# Shaping a minibinder against a VapC toxin

The target is a VapC family toxin from a type II toxin-antitoxin system of Runella. Its site is a patch of helices and adjoining loops, where charged and polar side chains mix with hydrophobic ones.

Target sequence: MKYLLDTHALIWFMRGDAMLSEKAKKIILTDFQNCYVSLASFWEMSIKSSLNKLDLGLPFIEAENWALENGLSNFLKVEMEHINKLSQLPFHHRDPFDRTLIAQALTENLSIITKEKLFEEYGVTRIW

Starting minibinder, 93 residues: SELVREAEELLREIEALVKAITRGEGTVPTFAEARERVARGLGRVEEAVARERDPEIKERAKRLARQIAIQLDNLGYLIEIRAEEEAAEAGSN

The predicted pose of the binder on its target:
Amino acid sequence: MKYLLDTHALIWFMRGDAMLSEKAKKIILTDFQNCYVSLASFWEMSIKSSLNKLDLGLPFIEAENWALENGLSNFLKVEMEHINKLSQLPFHHRDPFDRTLIAQALTENLSIITKEKLFEEYGVTRIW
Amino acid sequence: SELVREAEELLREIEALVKAITRGEGTVPTFAEARERVARGLGRVEEAVARERDPEIKERAKRLARQIAIQLDNLGYLIEIRAEEEAAEAGSN
Repeated sequence: MKYLLDTHALIWFMRGDAMLSEKAKKIILTDFQNCYVSLASFWEMSIKSSLNKLDLGLPFIEAENWALENGLSNFLKVEMEHINKLSQLPFHHRDPFDRTLIAQALTENLSIITKEKLFEEYGVTRIW
Repeated sequence: SELVREAEELLREIEALVKAITRGEGTVPTFAEARERVARGLGRVEEAVARERDPEIKERAKRLARQIAIQLDNLGYLIEIRAEEEAAEAGSN
């Protein structure tokens, strides 16, 4: 099974935060080869950093290298196919970054590691 | 700075241990011993951070100490998983 981390799951993993579920932590630490991180999540984090609203525990500029050192090396670019899929999503919530991740998961046939149950409304498999 | 260098070396050590256990190398007792040594080293780094007067050095060493702590927790979790797996295999004769 292949997994896409949502942005909060990524942040909580990087922080060592207890908000990350035990199931998610096990998958990321022991099945990291099948874990993907979207550039949309880094984009969201970059914006939060510029607003002084990112509490990552390290500077944002170091986040990519940290992910690589911790086995998270599968970075998913945002492609036109994902953008086209995004345009067709129903409106269950308004967060454009979450909607981009959902579009990518549907297009790439990935499960999503996320605390947010609303993701299931789009037909993605949610892991938590 | 010696504080930053010590913290960087400790981080490299714990990162290497995390990589080794994910590759199936070593034994639970050896990882547990190594983790305890790194934890003591982190304690020394944290005490030195508290006394550090240079704000740039202090801030950099604090960030490194946080990274070491995260890796110690990750290694502890992986040791627990590995120990559970070994116990299950021993019981399945």

Every structure and outcome here is a computed prediction, untested by experiment.

The binder's third helix lies across the site, from target Pro59, past Trp66 and Asn70, to Lys25 and Leu29. Its first helix meets target Glu69 and Phe32. Each trial makes one or more replacements in the incumbent, the best binder so far, and is judged against it.

## Along the third helix

Trial 1. Binder Arg63 rests against target Pro59. Does changing arginine 63 to glutamate reduce predicted affinity for the target?

Result: Yes, it reduces it, and the starting design stays. Glu63 still touches the proline, and binder Leu78 gains contact with target Leu29, but the new carboxylate sits near target Glu62. Repulsion between the two acids is the likely cost.

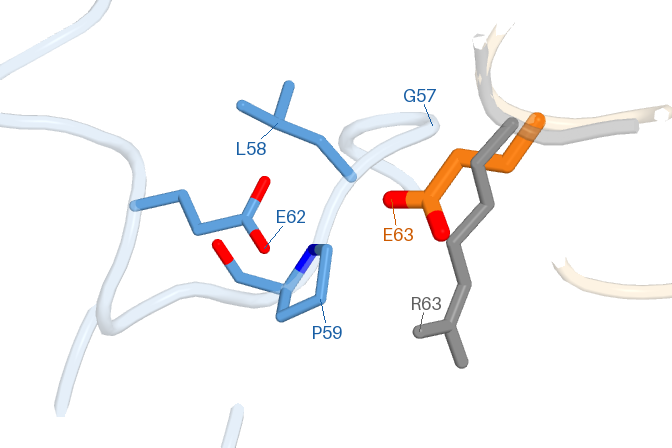
Arginine 63 to glutamate, with the old side chain gray, the new one orange, and target Gly57, Leu58, Pro59 and Glu62 blue. In every panel, a dashed line is a polar contact in that particular model; the text counts only contacts that most of the models share.

Trial 2. Binder Gln71 forms a hydrogen bond with target Asn70. Would you expect glutamine 71 to isoleucine to improve, impair or maintain binding?

Result: Likely impairs, and severely. The variant cannot be placed reliably on the target. A branched hydrocarbon may be a poor neighbor for the polar amide of target Asn70.

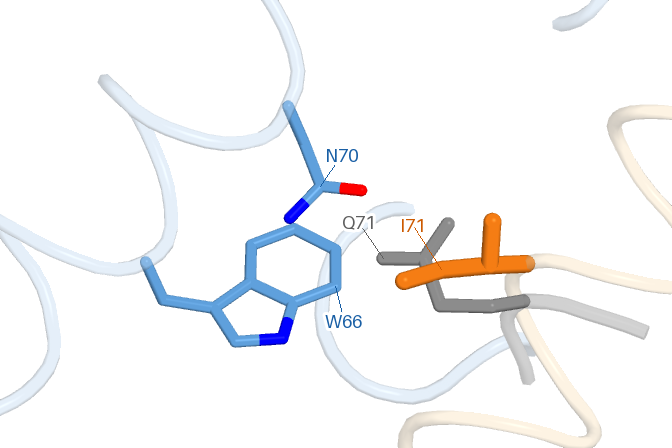
Glutamine 71 to isoleucine, beside target Trp66 and Asn70.

Trial 3. Binder Tyr77 hydrogen-bonds to the backbone of target Glu22 and lies against target Lys25, Lys26 and Leu29, while binder Ile81 grazes target Lys26 and Thr30. Is tyrosine 77 to glutamate, together with isoleucine 81 to glutamine, affinity-enhancing, affinity-reducing or neutral?

Result: Predicted to be strongly affinity-reducing. No dependable bound arrangement emerges. Both replacements remove nonpolar surface from the same stretch of helix, which may matter, but neither can be blamed alone.

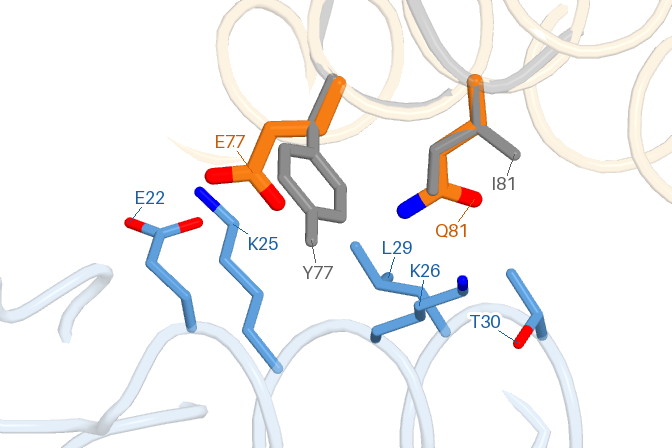
Tyrosine 77 to glutamate and isoleucine 81 to glutamine, overlaid on the incumbent's pose near target Glu22, Lys25, Lys26, Leu29 and Thr30.

Trial 4. Return to binder Gln71 and its hydrogen bond with target Asn70. Does glutamine 71 to phenylalanine reduce modelled affinity?

Result: Yes, greatly. The binder's placement becomes uncertain. A rigid, nonpolar ring probably fits badly in a space that accommodates a flexible polar chain.

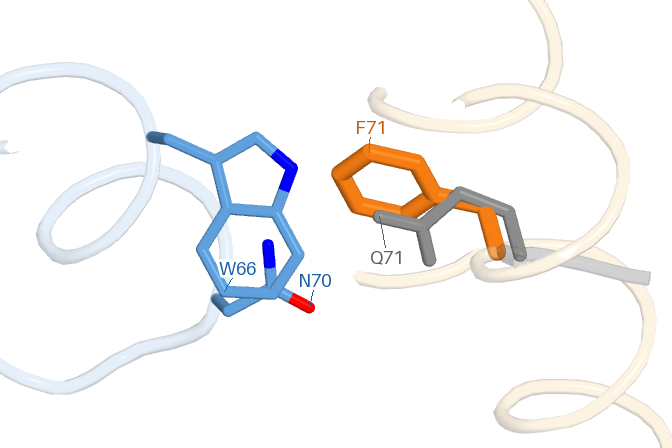
Glutamine 71 to phenylalanine, beside target Trp66 and Asn70.

Trial 5. Binder Ile81 makes only glancing contact with target Lys26 and Thr30. Should isoleucine 81 to aspartate improve, impair or maintain binding?

Result: Likely impairs, by a large predicted margin, with no convincing complex. A nearby lysine does not guarantee a useful salt bridge. Aspartate is short, offers little nonpolar surface and is a poor helix former, any of which could contribute.

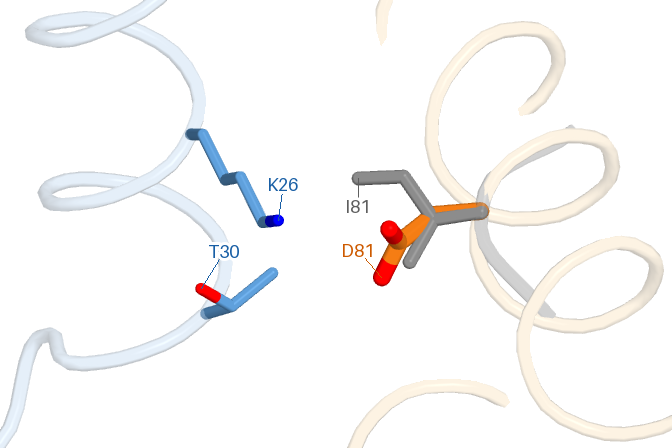
Isoleucine 81 to aspartate, overlaid on the incumbent's pose near target Lys26 and Thr30.

Trial 6. Binder Gln71 still holds its hydrogen bond to target Asn70. How would you classify glutamine 71 to serine: affinity-enhancing, affinity-reducing or neutral?

Result: Neutral in the prediction, so the incumbent stays. Ser71 hardly reaches target Asn70, which suggests that the hydrogen bond is dispensable. Isoleucine and phenylalanine therefore probably fail through the nonpolar bulk they bring.

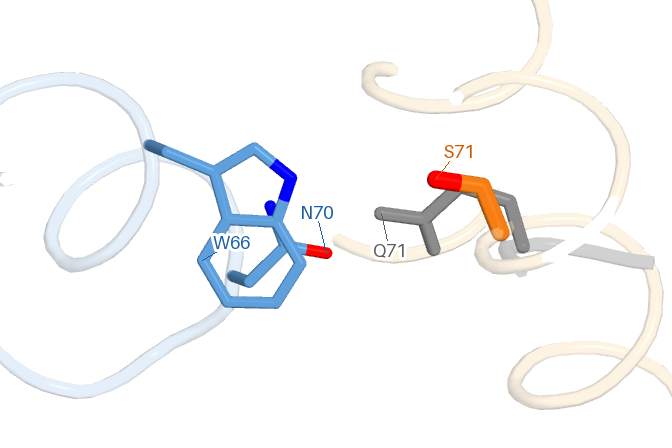
Glutamine 71 to serine, beside target Trp66 and Asn70.

Trial 7. Binder Ile70 nestles against target Arg15 and Gly16, and binder Asn74 against target Leu29. Does isoleucine 70 to valine, with asparagine 74 to tyrosine, reduce predicted affinity?

Result: Yes, sharply, and the binder finds no well-defined position. Valine may leave a gap, or tyrosine may crowd the interface; the pairing cannot tell us which.

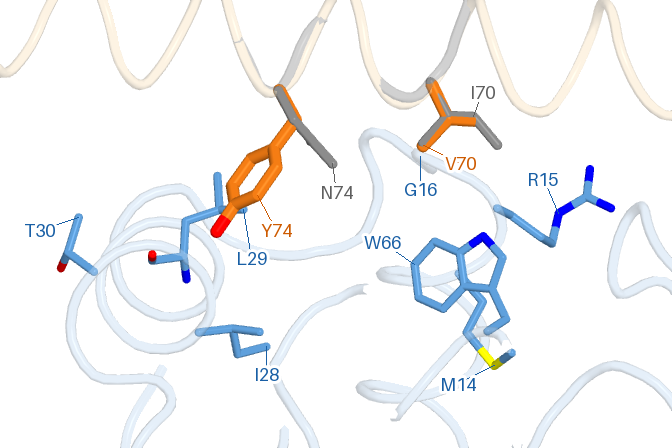
Isoleucine 70 to valine and asparagine 74 to tyrosine, overlaid on the incumbent's pose near target Arg15, Gly16, Leu29 and Trp66.

Trial 8. Binder Asp73 forms a salt bridge with target Lys25. Is aspartate 73 to glutamine expected to improve, impair or maintain binding?

Result: Likely maintains, and the replacement is not kept. Gln73 only brushes target Gly16 and Lys25, while binder Leu78 picks up target Leu29. Either the salt bridge is worth little, as is common where water competes for the charges, or the new packing offsets its loss.

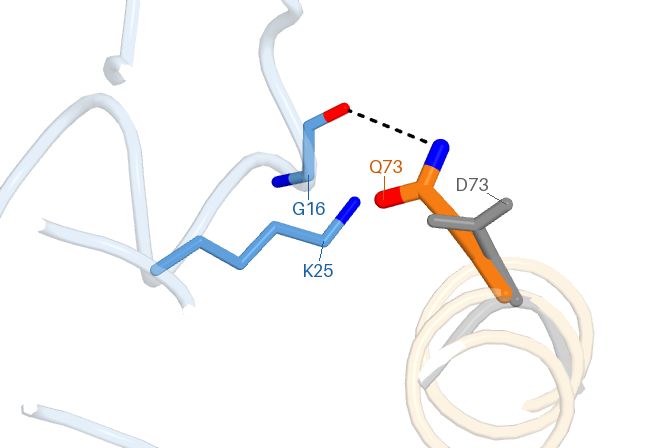
Aspartate 73 to glutamine, beside target Gly16 and Lys25.

Trial 9. Binder Ile70 covers target Arg15 and Gly16, and binder Tyr77 meets target Glu22, Lys25, Lys26 and Leu29. Is isoleucine 70 to serine, plus tyrosine 77 to asparagine, affinity-enhancing, affinity-reducing or neutral?

Result: Computed to be heavily affinity-reducing, with no trustworthy placement. Two sizeable side chains become small and polar, so lost packing is a plausible cause, though their shares cannot be separated.

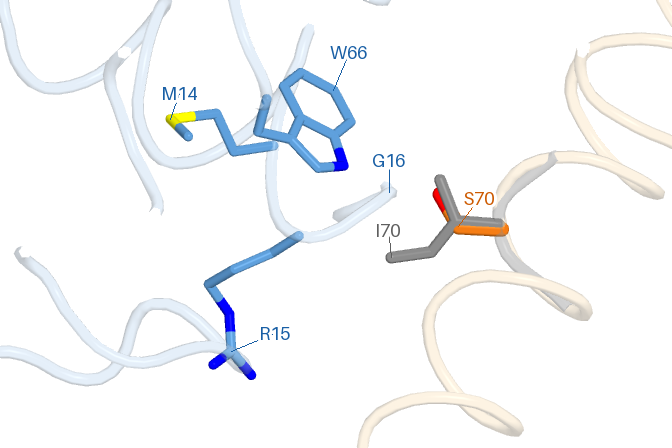
Isoleucine 70 to serine, overlaid on the incumbent's pose near target Met14, Arg15, Gly16 and Trp66.

Trial 10. Consider binder Ile70 alone, seated on target Arg15 and Gly16. Does isoleucine 70 to arginine reduce computed affinity?

Result: Yes, drastically. The bound arrangement is no longer clear. Glycine lets a neighbor approach the backbone closely, which probably suits a compact hydrophobic group better than a long cation that could also repel target Arg15.

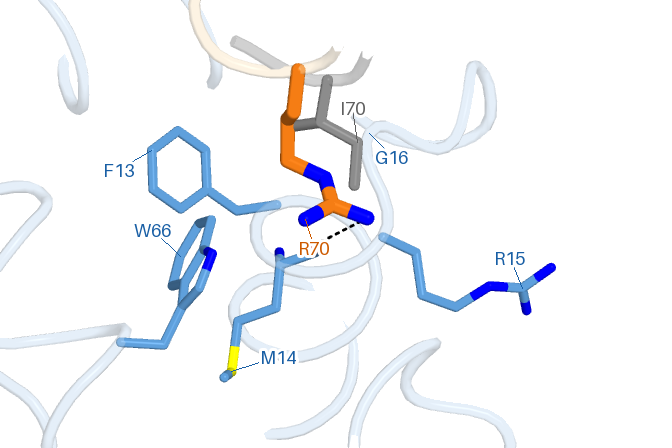
Isoleucine 70 to arginine, among target Phe13, Met14, Arg15, Gly16 and Trp66.

## The first helix and its neighbor

Trial 11. Binder Glu15 lies near the like charge of target Glu69. Binder Tyr77 bonds to the backbone of target Glu22 and leans on target Lys25, Lys26 and Leu29. Would you expect glutamate 15 to arginine, with tyrosine 77 to aspartate, to improve, impair or maintain binding?

Result: Likely improves, and both replacements enter the incumbent. Binder Arg15 forms a salt bridge with target Glu69, which binder Lys19 gives up, and binder Asp77 forms another with target Lys25. Binder Leu78 and Ile81 also settle against target Leu29 and Thr30, respectively. Better charge matching probably helps, but neither replacement is tested alone.

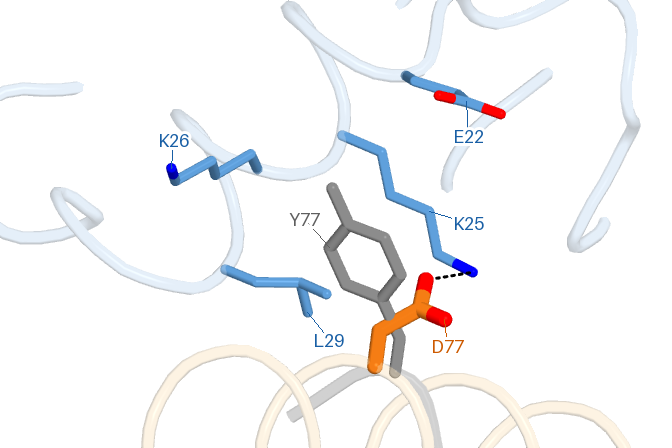
Tyrosine 77 to aspartate, beside target Glu22, Lys25, Lys26 and Leu29.

Trial 12. In the new incumbent, binder Thr22 lightly touches target Leu29 and Phe32. Would you call threonine 22 to phenylalanine affinity-enhancing, affinity-reducing or neutral?

Result: Neutral as modelled, so threonine stays. The ring contacts target Phe32, Asn70 and Gly71, and binder Val18 reaches target Asn70. Meanwhile binder Gln67 moves its hydrogen bond from target Trp66 to the backbone of target Gly57, binder Gln71 loses its bond to target Asn70, and binder Asn74 trades packing against target Leu29 for a bond to target Lys25. Gains and losses appear to cancel.

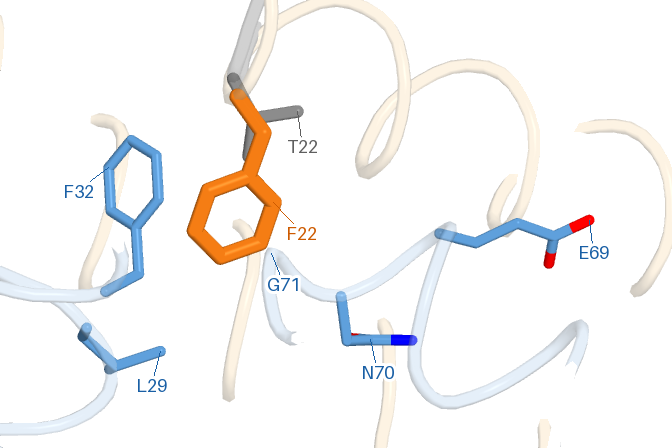
Threonine 22 to phenylalanine, with the incumbent overlaid on the new pose, near target Leu29, Phe32, Asn70 and Gly71.

Trial 13. Binder Asn74 sits against target Leu29. Does asparagine 74 to arginine reduce predicted affinity?

Result: Yes, by a wide margin, leaving no reliable complex to inspect. Arginine may simply be too long for this central position, and its charge could be unwelcome near target Lys25.

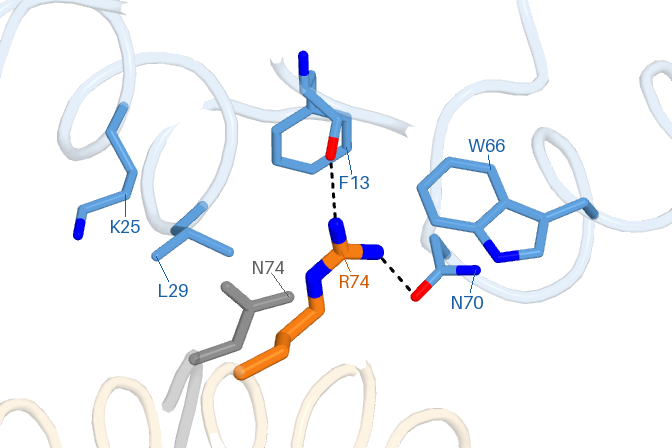
Asparagine 74 to arginine, among target Phe13, Lys25, Leu29, Trp66 and Asn70.

Trial 14. Binder Asp73 now only skims target Lys25. What is your estimate for aspartate 73 to tyrosine: does it improve, impair or maintain binding?

Result: Likely impairs, with a large predicted loss. Tyr73 also just skims the lysine. Binder Asn74 gains a hydrogen bond to target Lys25, and binder Ile81 loses its packing against target Thr30. These modest shifts do not explain so large a drop.

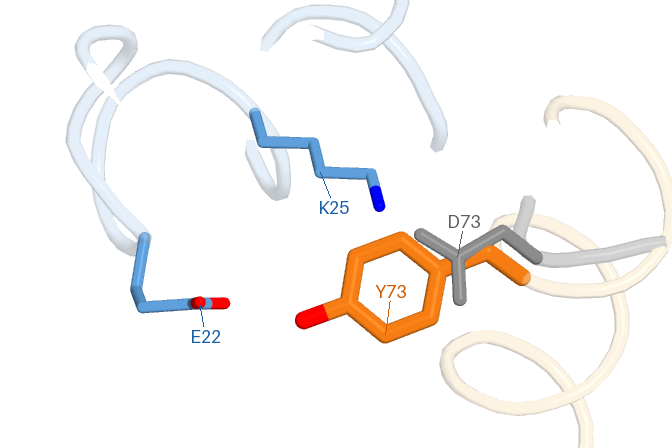
Aspartate 73 to tyrosine, beside target Glu22 and Lys25.

Trial 15. Binder Arg15 pairs with target Glu69, while binder Arg66 lies near the target's own Arg15, a like charge. Is changing the binder's arginine 15 to tyrosine and arginine 66 to asparagine affinity-enhancing, affinity-reducing or neutral?

Result: Predicted to be severely affinity-reducing, with the binder's position unresolved. Removing the salt bridge may outweigh any relief from repulsion, although the replacement at position 66 could do harm of its own.

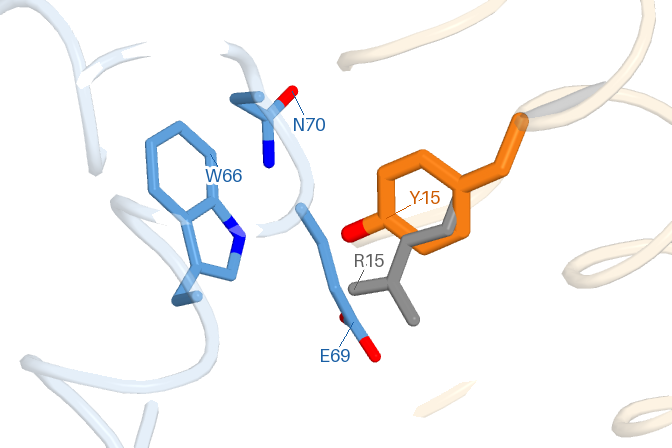
Binder arginine 15 to tyrosine, overlaid on the incumbent's pose near target Trp66, Glu69 and Asn70.

## Around target Leu29 and Thr30

Trial 16. Binder Asn74 remains in contact with target Leu29. Does asparagine 74 to phenylalanine reduce modelled affinity?

Result: Yes, steeply, and no credible bound structure emerges. A ring might seem a natural partner for leucine, but arginine and the tyrosine-containing pair also fare badly. Their common feature is size, which suggests that room is limited.

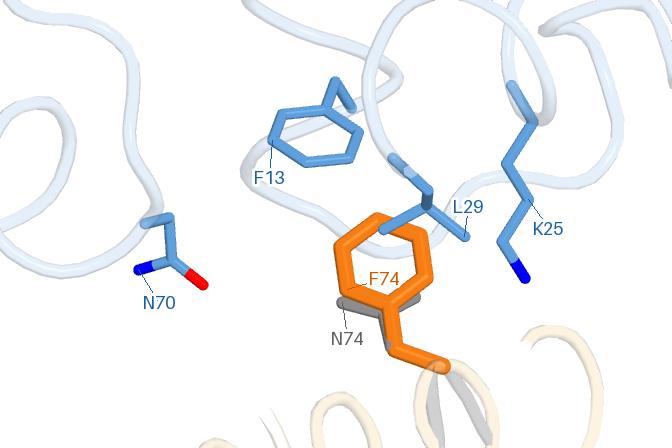
Asparagine 74 to phenylalanine, overlaid on the incumbent's pose near target Phe13, Lys25, Leu29 and Asn70.

Trial 17. Binder Ile81 now rests on target Lys26 and Thr30. Would you predict that isoleucine 81 to tyrosine improves, impairs or maintains binding?

Result: Likely improves, and tyrosine is carried forward. Tyr81 has the same partners, so the contacts alone give no clear reason. Its broad ring may cover the lysine's hydrocarbon stem and the threonine's methyl group more fully, which would also fit aspartate's poor showing here.

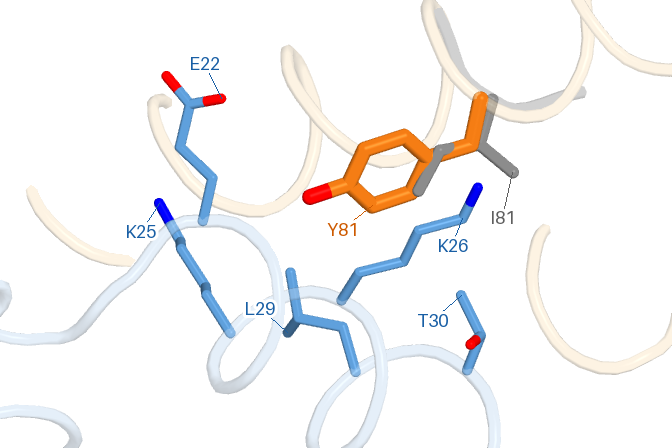
Isoleucine 81 to tyrosine, near target Glu22, Lys25, Lys26, Leu29 and Thr30.

Trial 18. In this incumbent, binder Thr22 lies against target Phe32. Where does threonine 22 to glutamine belong: affinity-enhancing, affinity-reducing or neutral?

Result: Affinity-enhancing in the prediction, and it joins the incumbent. Gln22 keeps the contact with target Phe32 and adds a hydrogen bond to the backbone of target Leu29. The likely advantage is a polar tip with reach, since threonine is shorter and phenylalanine's ring cannot make that bond.

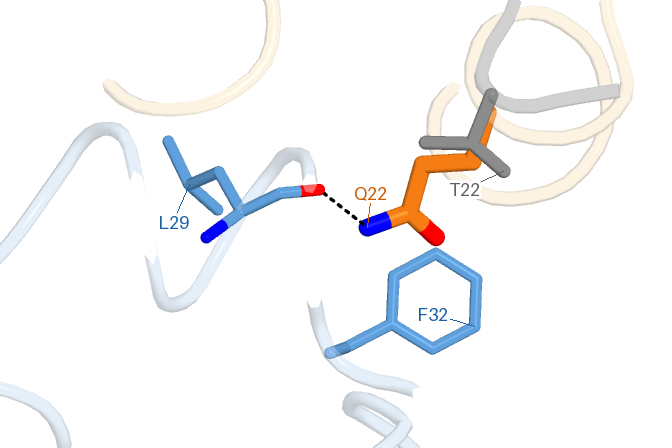
Threonine 22 to glutamine, beside target Leu29 and Phe32.

## Beside target Gly57 and Trp66

Trial 19. Binder Arg66 now hydrogen-bonds to the backbone of target Gly57, and binder Gln67 to target Trp66. Does arginine 66 to serine, with glutamine 67 to valine, reduce predicted affinity?

Result: Yes, it reduces it, and the incumbent stands. Ser66 has no lasting contact with the target, and Val67 scarcely reaches target Trp66, although binder Arg15 gains packing against target Glu69. The lost hydrogen bonds probably explain the decline, in unknown proportion.

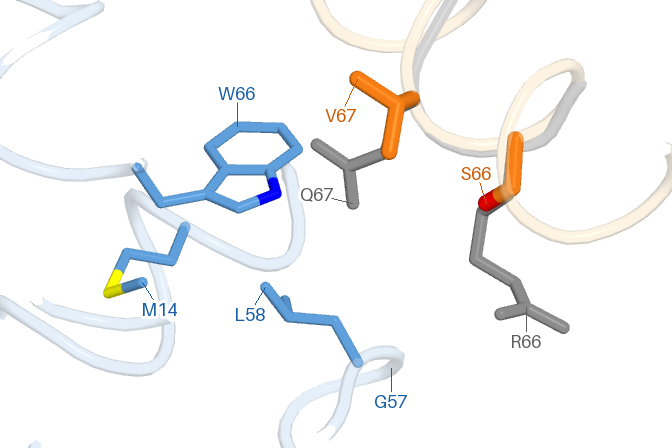
Arginine 66 to serine and glutamine 67 to valine, near target Met14, Gly57, Leu58 and Trp66.

## The whole interface

The best design comes from trial 18 and is predicted to bind far better than the start, with a confidently modelled interface. It carries glutamate 15 to arginine, threonine 22 to glutamine, tyrosine 77 to aspartate and isoleucine 81 to tyrosine.

Final sequence: SELVREAEELLREIRALVKAIQRGEGTVPTFAEARERVARGLGRVEEAVARERDPEIKERAKRLARQIAIQLDNLGDLIEYRAEEEAAEAGSN

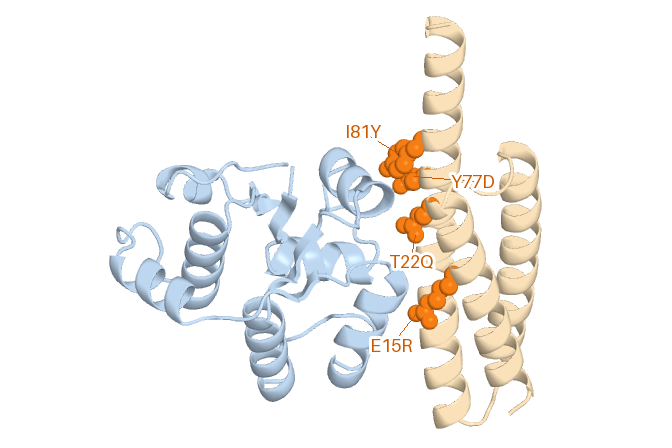
The final complex, with the target pale blue, the binder pale orange, and side chains that differ from the start as orange spheres.

What, then, does this target want? At the center of the binder's third helix, the predictions favor a close fit: hydrophobic Ile70 against target Arg15 and Gly16, and small, polar Asn74 beside target Lys25 and Leu29. Binder position 71 accepts polar glutamine or serine. Farther along, they favor nonpolar surface, with binder Leu78 on target Leu29 and binder Tyr81 over target Lys26 and Thr30.

Around that center, they favor complementary charges and hydrogen bonds. Binder Arg15 and Asp77, introduced together, pair with target Glu69 and Lys25. Long polar side chains at binder positions 22, 66 and 67 reach the target's Leu29 backbone, Gly57 backbone and Trp66, respectively.

On the binder, the predictions argue against an acid at 63 or 81, arginine at 70, nonpolar bulk at 71, tyrosine at 73, large side chains at 74, and shortening 66 and 67 together.